# Fitting a nanobody to an aromatic protein surface

A site that mixes aromatic rings with charged groups poses a chemical problem: a binder must cover the oily surfaces without stranding a charge away from water. Here the target is a bacterial nuclear transport factor 2 family protein, and the binder is a nanobody. All structures and binding outcomes are computed predictions, not measurements.

Target sequence: MKLQNVFIGVLCLACFTTVQAQSDKEQVQAAILDYVEGIYEVQPERIKRSVHPQLMKKGFWRPQDQSAYKDETVMTFDQLVELAGKWNAKGWLPEDAPKEIEIYDVLDKTAVAKLTAYWGVDYFHLAKYDDKWMITNVLWQSLPAQEKVAQND

Starting nanobody: EVQLVESGGGLVQPGGSLTLSCAASGSITIIPVMAWYRQAPGKKRELVAEITNAGYINYMDSVKGRFTISRDNAKNSVYLQMNSLRAEDTAVYYCAAEALNGFSVIDLHWGQGTLVTVSS

Co-folded model of the target and the binder:
Amino acid sequence: MKLQNVFIGVLCLACFTTVQAQSDKEQVQAAILDYVEGIYEVQPERIKRSVHPQLMKKGFWRPQDQSAYKDETVMTFDQLVELAGKWNAKGWLPEDAPKEIEIYDVLDKTAVAKLTAYWGVDYFHLAKYDDKWMITNVLWQSLPAQEKVAQND
Amino acid sequence: EVQLVESGGGLVQPGGSLTLSCAASGSITIIPVMAWYRQAPGKKRELVAEITNAGYINYMDSVKGRFTISRDNAKNSVYLQMNSLRAEDTAVYYCAAEALNGFSVIDLHWGQGTLVTVSS
């Protein structure tokens, strides 16, 4: 009887620890899914709940048929919310558009992640506010011309 | 910048046919919508037909069943097959495209227009 109770108690502690770690990482992933799916599926309310209003978003884009990146662009929270309502409003996005999320690190209050989406690569900083993970920074670019460095030189 | 080059306009008799072509080039990530508009003398420019990158199509009522829009995404080109032409189809026809520029939504870009004259 004593050994069975101790064994059950140890399992409960291990489960508690695992659930808490997955909760933070799962919340970070959910915020990034809200970001990308909010744009893909024309759901700007998902941007409002996953992105901090003081968003710092900027990036670089390159047309697929050109080698040079255009000037740096900056986007505010309100502009991003408006974009989410327009970007795929006519349903033009291919069904196989990527939504690949890589979470590099999740600490008590901050996180770093990468999204590969139809428009390119987004690097995220996230922070936890009142037990809610929100995107605070986006630095992005359109995809490189090649999947790896070319060795044609 | 997106540039649109139209061709295929001309003079045709009532009941005849024409094919309009338009190719887009320039700084393009994707072209969600390509369209044909027309402007008759003394009238406002009006949408004739539009087609999305995914192939969704919309026609104005007066051309439905007579005109067919299509696009070739690999060539960034849009076509308008015009059959059973009528005098009221006489207009300058404009190619138009909504193009994405990075993460920005871009307003419609316009070609220079091609004249279609249906004369008895």

Numbering is sequential along each chain, not an antibody scheme. Mutations are always in the binder, whose binding loops are CDR1, CDR2 and CDR3. Each variant is compared with the parent sequence, the best design so far.

## 1. Asn53Met and Ala54Ile

Both original CDR2 residues only graze target Trp92. Is binding predicted to improve with these mutations?

Result: Yes, greatly, and both carry forward. Met53 rests against target Trp92, while Ile54 covers Trp92, Leu93 and Pro94. Larger nonpolar side chains probably bury this patch better, though their contributions cannot be separated.

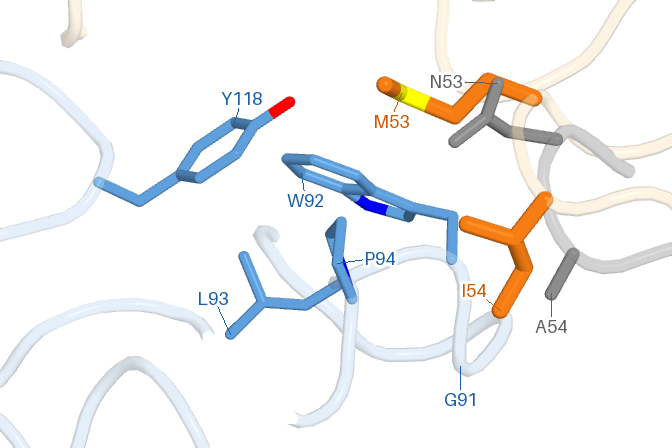
Asn53Met and Ala54Ile beside target Trp92, Leu93 and Pro94, with old side chains gray, new ones orange and target residues blue. Each close-up shows one of several predicted models, with close polar atoms joined by dashes; the discussion ignores those that don't recur across predictions.

## 2. Met53Leu and Gly102Leu

Met53 lies against target Trp92, and CDR3's Gly102 skims Trp61 and Trp140. Does predicted affinity go up or down?

Result: Down, so the parent sequence stays. Leu53 still meets target Trp92, and Leu102 reaches Trp61 and Lys70. These contacts do not explain the decline.

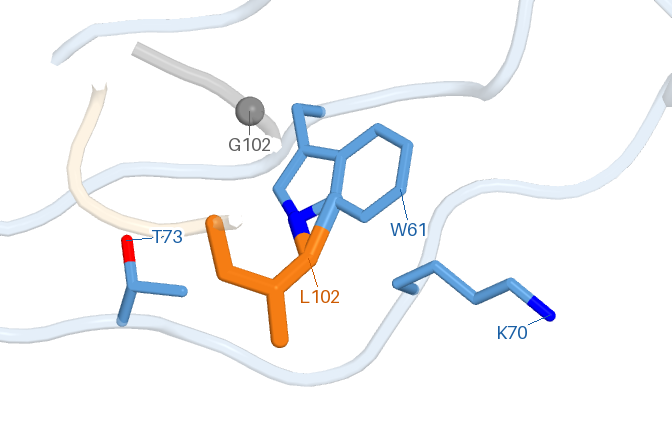
Gly102Leu near target Trp61 and Lys70.

## 3. Ser104Phe

Ser104 in CDR3 hardly reaches target Met75 and Leu83. Does phenylalanine weaken predicted binding?

Result: No, it is predicted to be far stronger, and the mutation is kept. Phe104 nestles among target Met75, Leu83, Trp119 and Trp140, probably filling a hydrophobic hollow that serine cannot.

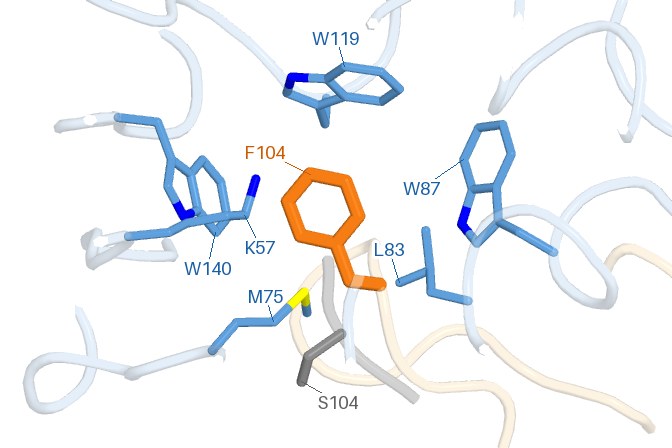
Ser104Phe among target Met75, Leu83, Trp119 and Trp140.

## 4. Pro32Phe and Gly102Val

Pro32 in CDR1 rests on target Trp92, while Gly102 brushes Trp61 and Trp140. Is this variant expected to bind better?

Result: No, far worse, and it is dropped. No reliable bound arrangement emerges, so contacts offer no explanation. Replacing proline and glycine may disturb the loop shapes.

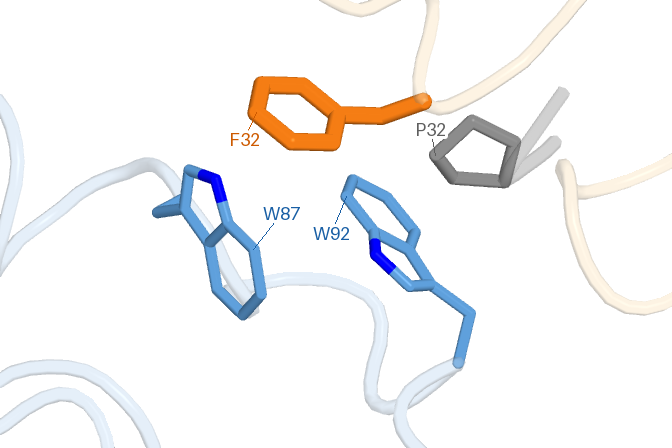
Pro32Phe with target Trp87 and Trp92.

## 5. Leu100Phe

Leu100 in CDR3 contacts target Trp92. Which way does phenylalanine push modelled affinity?

Result: Sharply down, so leucine stays. Phe100 touches both target Trp87 and Trp92, but the extra contact brings no net benefit. The rigid ring may fit this space poorly.

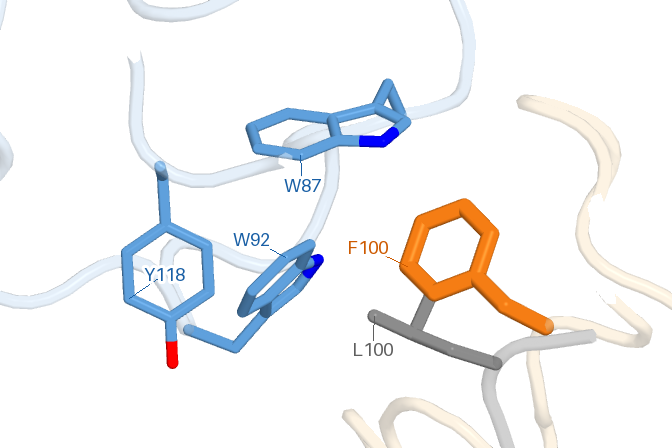
Leu100Phe near target Trp87, Trp92 and Tyr118.

## 6. Glu98Trp and Leu100Ala

CDR3's Glu98 forms a salt bridge with target Lys90, and Leu100 meets Trp92. Do these mutations weaken computed binding?

Result: Yes, greatly, and neither is kept. Trp98 lies against target Lys90 without pairing its charge, and Ala100 has no stable contact. Either loss could matter. The binder shifts, and a new salt bridge from its Asp107 to target Lys86 does not compensate.

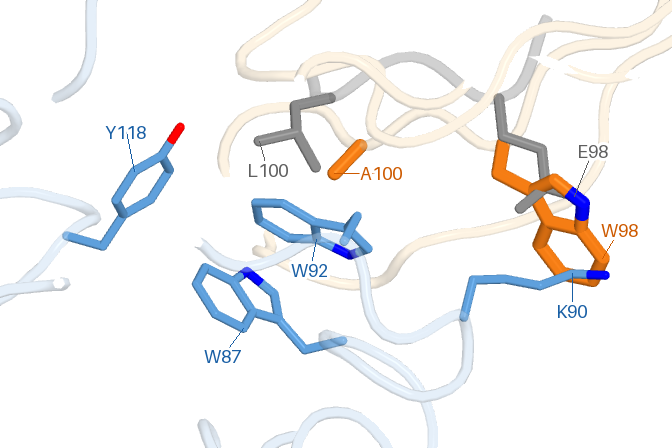
Glu98Trp and Leu100Ala near target Lys90 and Trp92.

## 7. Tyr56Ile and Leu100Val

Tyr56 in CDR2 covers target Gly91, and Leu100 touches Trp92. Does the modelled binding improve?

Result: No, it is far worse, and the parent sequence stands. Ile56 only grazes target Lys90 and Gly91, and Val100 scarcely reaches Trp87. The shorter side chains may lack reach, and binder Phe103 also loses its backbone hydrogen bond with target Trp87.

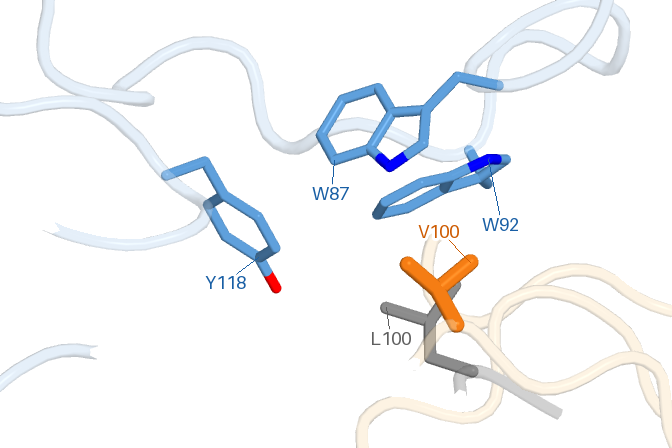
Leu100Val near target Trp87 and Trp92.

## 8. Met53Ser

Met53 leans on target Trp92. Does serine raise or lower predicted affinity?

Result: It lowers it greatly, so methionine stays. Ser53 hydrogen-bonds to the backbone of target Trp92, but binder Ile30 and Phe103 lose contacts. That bond, competing with water, probably cannot replace nonpolar burial.

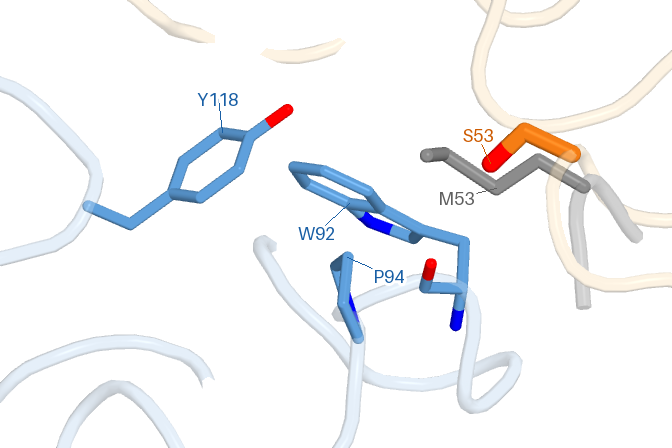
Met53Ser beside target Trp92 and Pro94.

## 9. Ile30Tyr and Glu98Lys

Ile30 in CDR1 touches target Tyr118, and Glu98 pairs with Lys90. Is this variant predicted to bind more weakly?

Result: Yes, much more weakly, and it is set aside. The binder cannot be placed reliably. Repulsion between its Lys98 and target Lys90 is plausible, but the bulkier Tyr30 could also contribute.

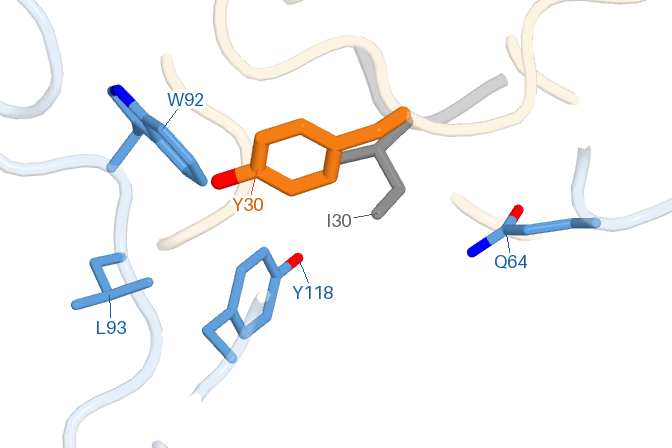
Ile30Tyr, overlaid on the parent's pose, near target Trp92 and Tyr118.

## 10. Tyr56Lys and Phe103Ala

Tyr56 covers target Gly91. Phe103 in CDR3 contacts target Trp119 and Ser142 and has a backbone hydrogen bond with Trp87. Is better binding predicted with these mutations?

Result: Yes, and both carry forward. Lys56 only brushes target Gly91, while Ala103 keeps the hydrogen bond and meets Trp140. Binder Phe104 gains target Trp87, although binder Leu100 leaves Trp92. A smaller neighbour may let Phe104 settle better, but neither mutation is tested alone.

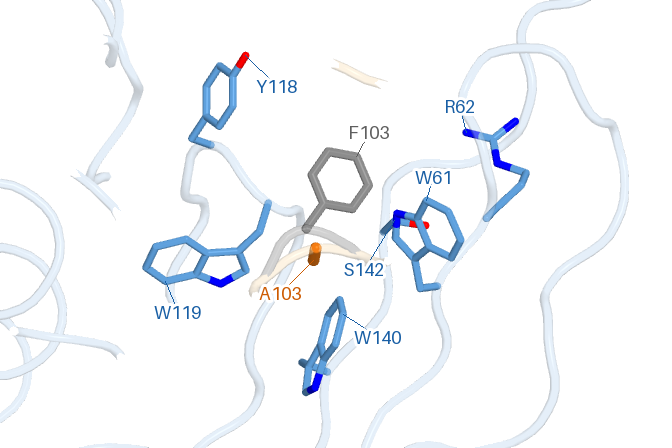
Phe103Ala near target Trp119, Trp140 and Ser142.

## 11. Ile54Val

Ile54 spans target Trp92, Leu93 and Pro94. Does valine move computed affinity up or down?

Result: Neither, it seems, and isoleucine stays. Val54 retains target Trp92 and Pro94, suggesting that the Leu93 contact is dispensable.

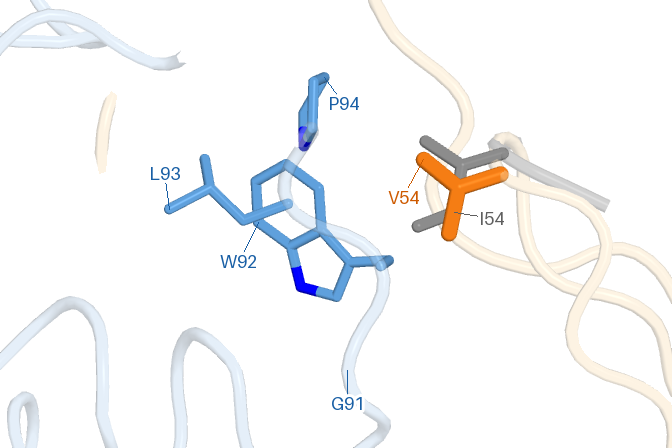
Ile54Val beside target Trp92, Leu93 and Pro94.

## 12. Ile30Leu and Ile54Phe

Ile30 meets target Tyr118, and Ile54 covers Trp92 through Pro94. Do these mutations weaken modelled binding?

Result: Yes, and both are dropped. Leu30 still touches target Tyr118, but Phe54 keeps only Pro94. Losing the tryptophan contact may be responsible, though Leu30 could share the cost.

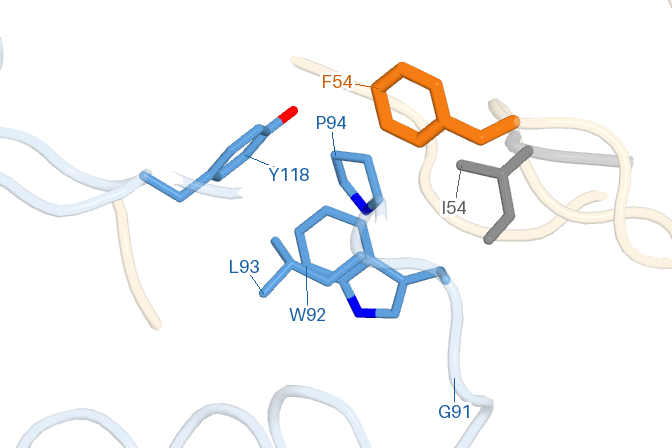
Ile54Phe beside target Trp92, Leu93 and Pro94.

## 13. Phe104His

Phe104 sits among target Met75, Leu83, Trp87, Trp119 and Trp140. Is histidine expected to improve binding?

Result: No, it does worse, so phenylalanine stays. His104 retains only target Met75 and Trp140. Its smaller, more polar ring probably suits this oily hollow less well.

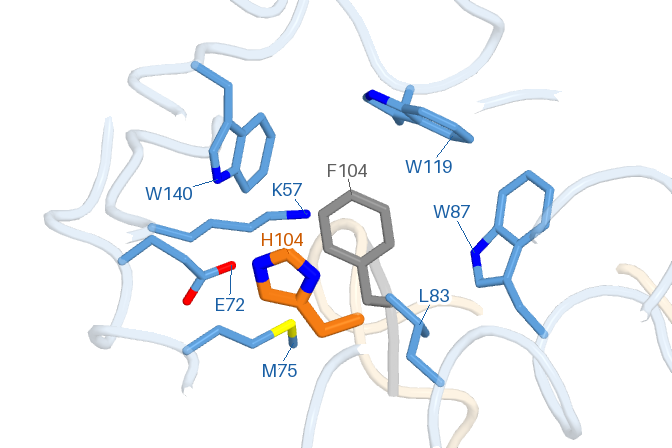
Phe104His among target Met75, Leu83, Trp87, Trp119 and Trp140.

## 14. Pro32Leu and Thr52Met

Pro32 and CDR2's Thr52 both press against target Trp92. Does predicted affinity rise or fall?

Result: It falls, and the parent sequence remains. Both replacements keep target Trp92, and Met52 adds Lys90, but binder Ile30, Val33 and Ile54 each lose a contact. The added bulk may displace these neighbours.

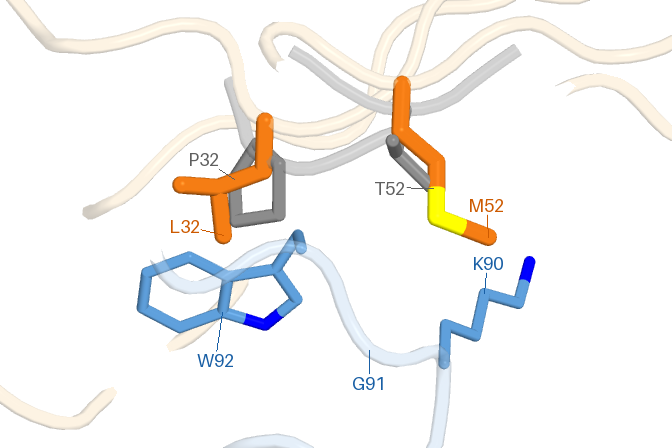
Pro32Leu and Thr52Met near target Lys90 and Trp92.

## 15. Glu98Gln and Ile106Gln

Glu98 pairs with target Lys90, and CDR3's Ile106 rests on Trp87. Do two glutamines make for weaker predicted binding?

Result: Yes, far weaker, and neither is kept. Gln98 scarcely meets target Lys90, Gln106 has no lasting contact, and the binder shifts. Losing the charge pair, the nonpolar contact or both is the likely cause.

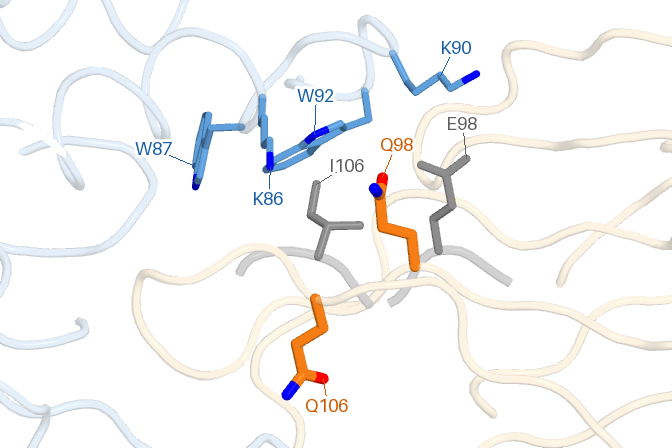
Glu98Gln and Ile106Gln near target Trp87 and Lys90.

## 16. Val33Gly

Val33 in CDR1 lies against target Lys90. Does glycine improve computed binding?

Result: No, it is far worse, so valine stays. Gly33 makes no stable contact, and binder Ile106 loses target Trp87. Valine probably supports the lysine's side chain, and glycine may also loosen the loop.

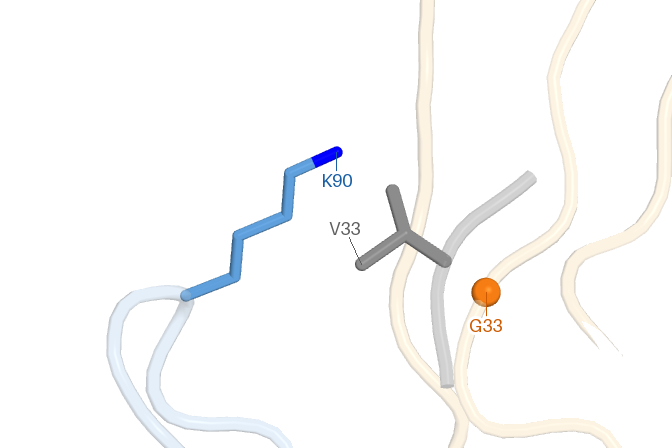
Val33Gly beside target Lys90.

## 17. Glu98Asp and Ala103Met

Glu98 pairs with target Lys90, while Ala103 touches Trp140 and has a backbone hydrogen bond with Trp87. Is affinity expected to go up or down?

Result: Far down, and the variant is dropped. Asp98 loses the salt bridge, and Met103 loses the hydrogen bond and only skims target Met75 and Leu83. Aspartate may be too short, methionine too long, or both.

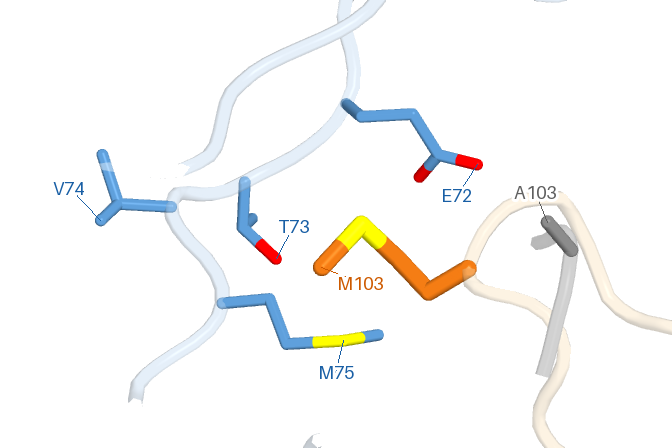
Ala103Met near target Val74 and Met75, with the parent overlaid on the variant's pose.

## The best design

Variant 10 ranks best, with predicted binding far better than the start. It carries Asn53Met, Ala54Ile, Tyr56Lys, Phe103Ala and Ser104Phe.

Final sequence: EVQLVESGGGLVQPGGSLTLSCAASGSITIIPVMAWYRQAPGKKRELVAEITMIGKINYMDSVKGRFTISRDNAKNSVYLQMNSLRAEDTAVYYCAAEALNGAFVIDLHWGQGTLVTVSS

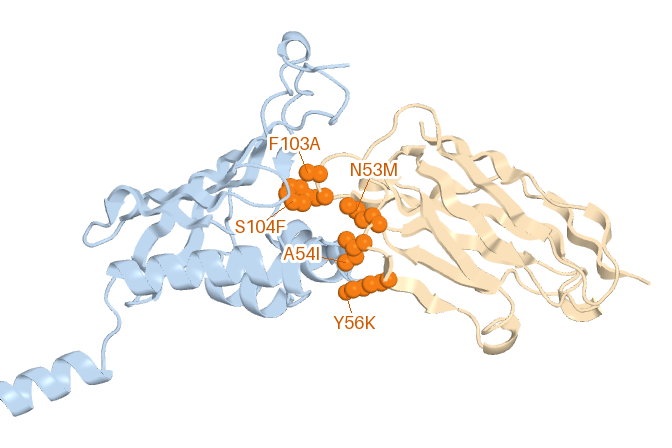
The final complex, with the target pale blue, the binder pale orange and side chains that differ from the start as orange spheres.

## What this target wants

The predictions favor phenylalanine at binder position 104, in the hollow lined by target Met75, Leu83, Trp87, Trp119 and Trp140. Alanine fits beside it at 103, and binder Ile106 adds contact with Trp87. Around target Trp92, they favor methionine at 53 and isoleucine or valine at 54, alongside binder Pro32 and Thr52. At target Lys90, the best model has salt bridges from binder Glu50 and Glu98, with Val33 in support.

The predictions argue against serine at 53 or 104, histidine at 104, glycine at 33 and phenylalanine at 100. Every replacement of Pro32, Glu98 or Gly102 also fares worse, although always with a second mutation, so the case for keeping them is less direct.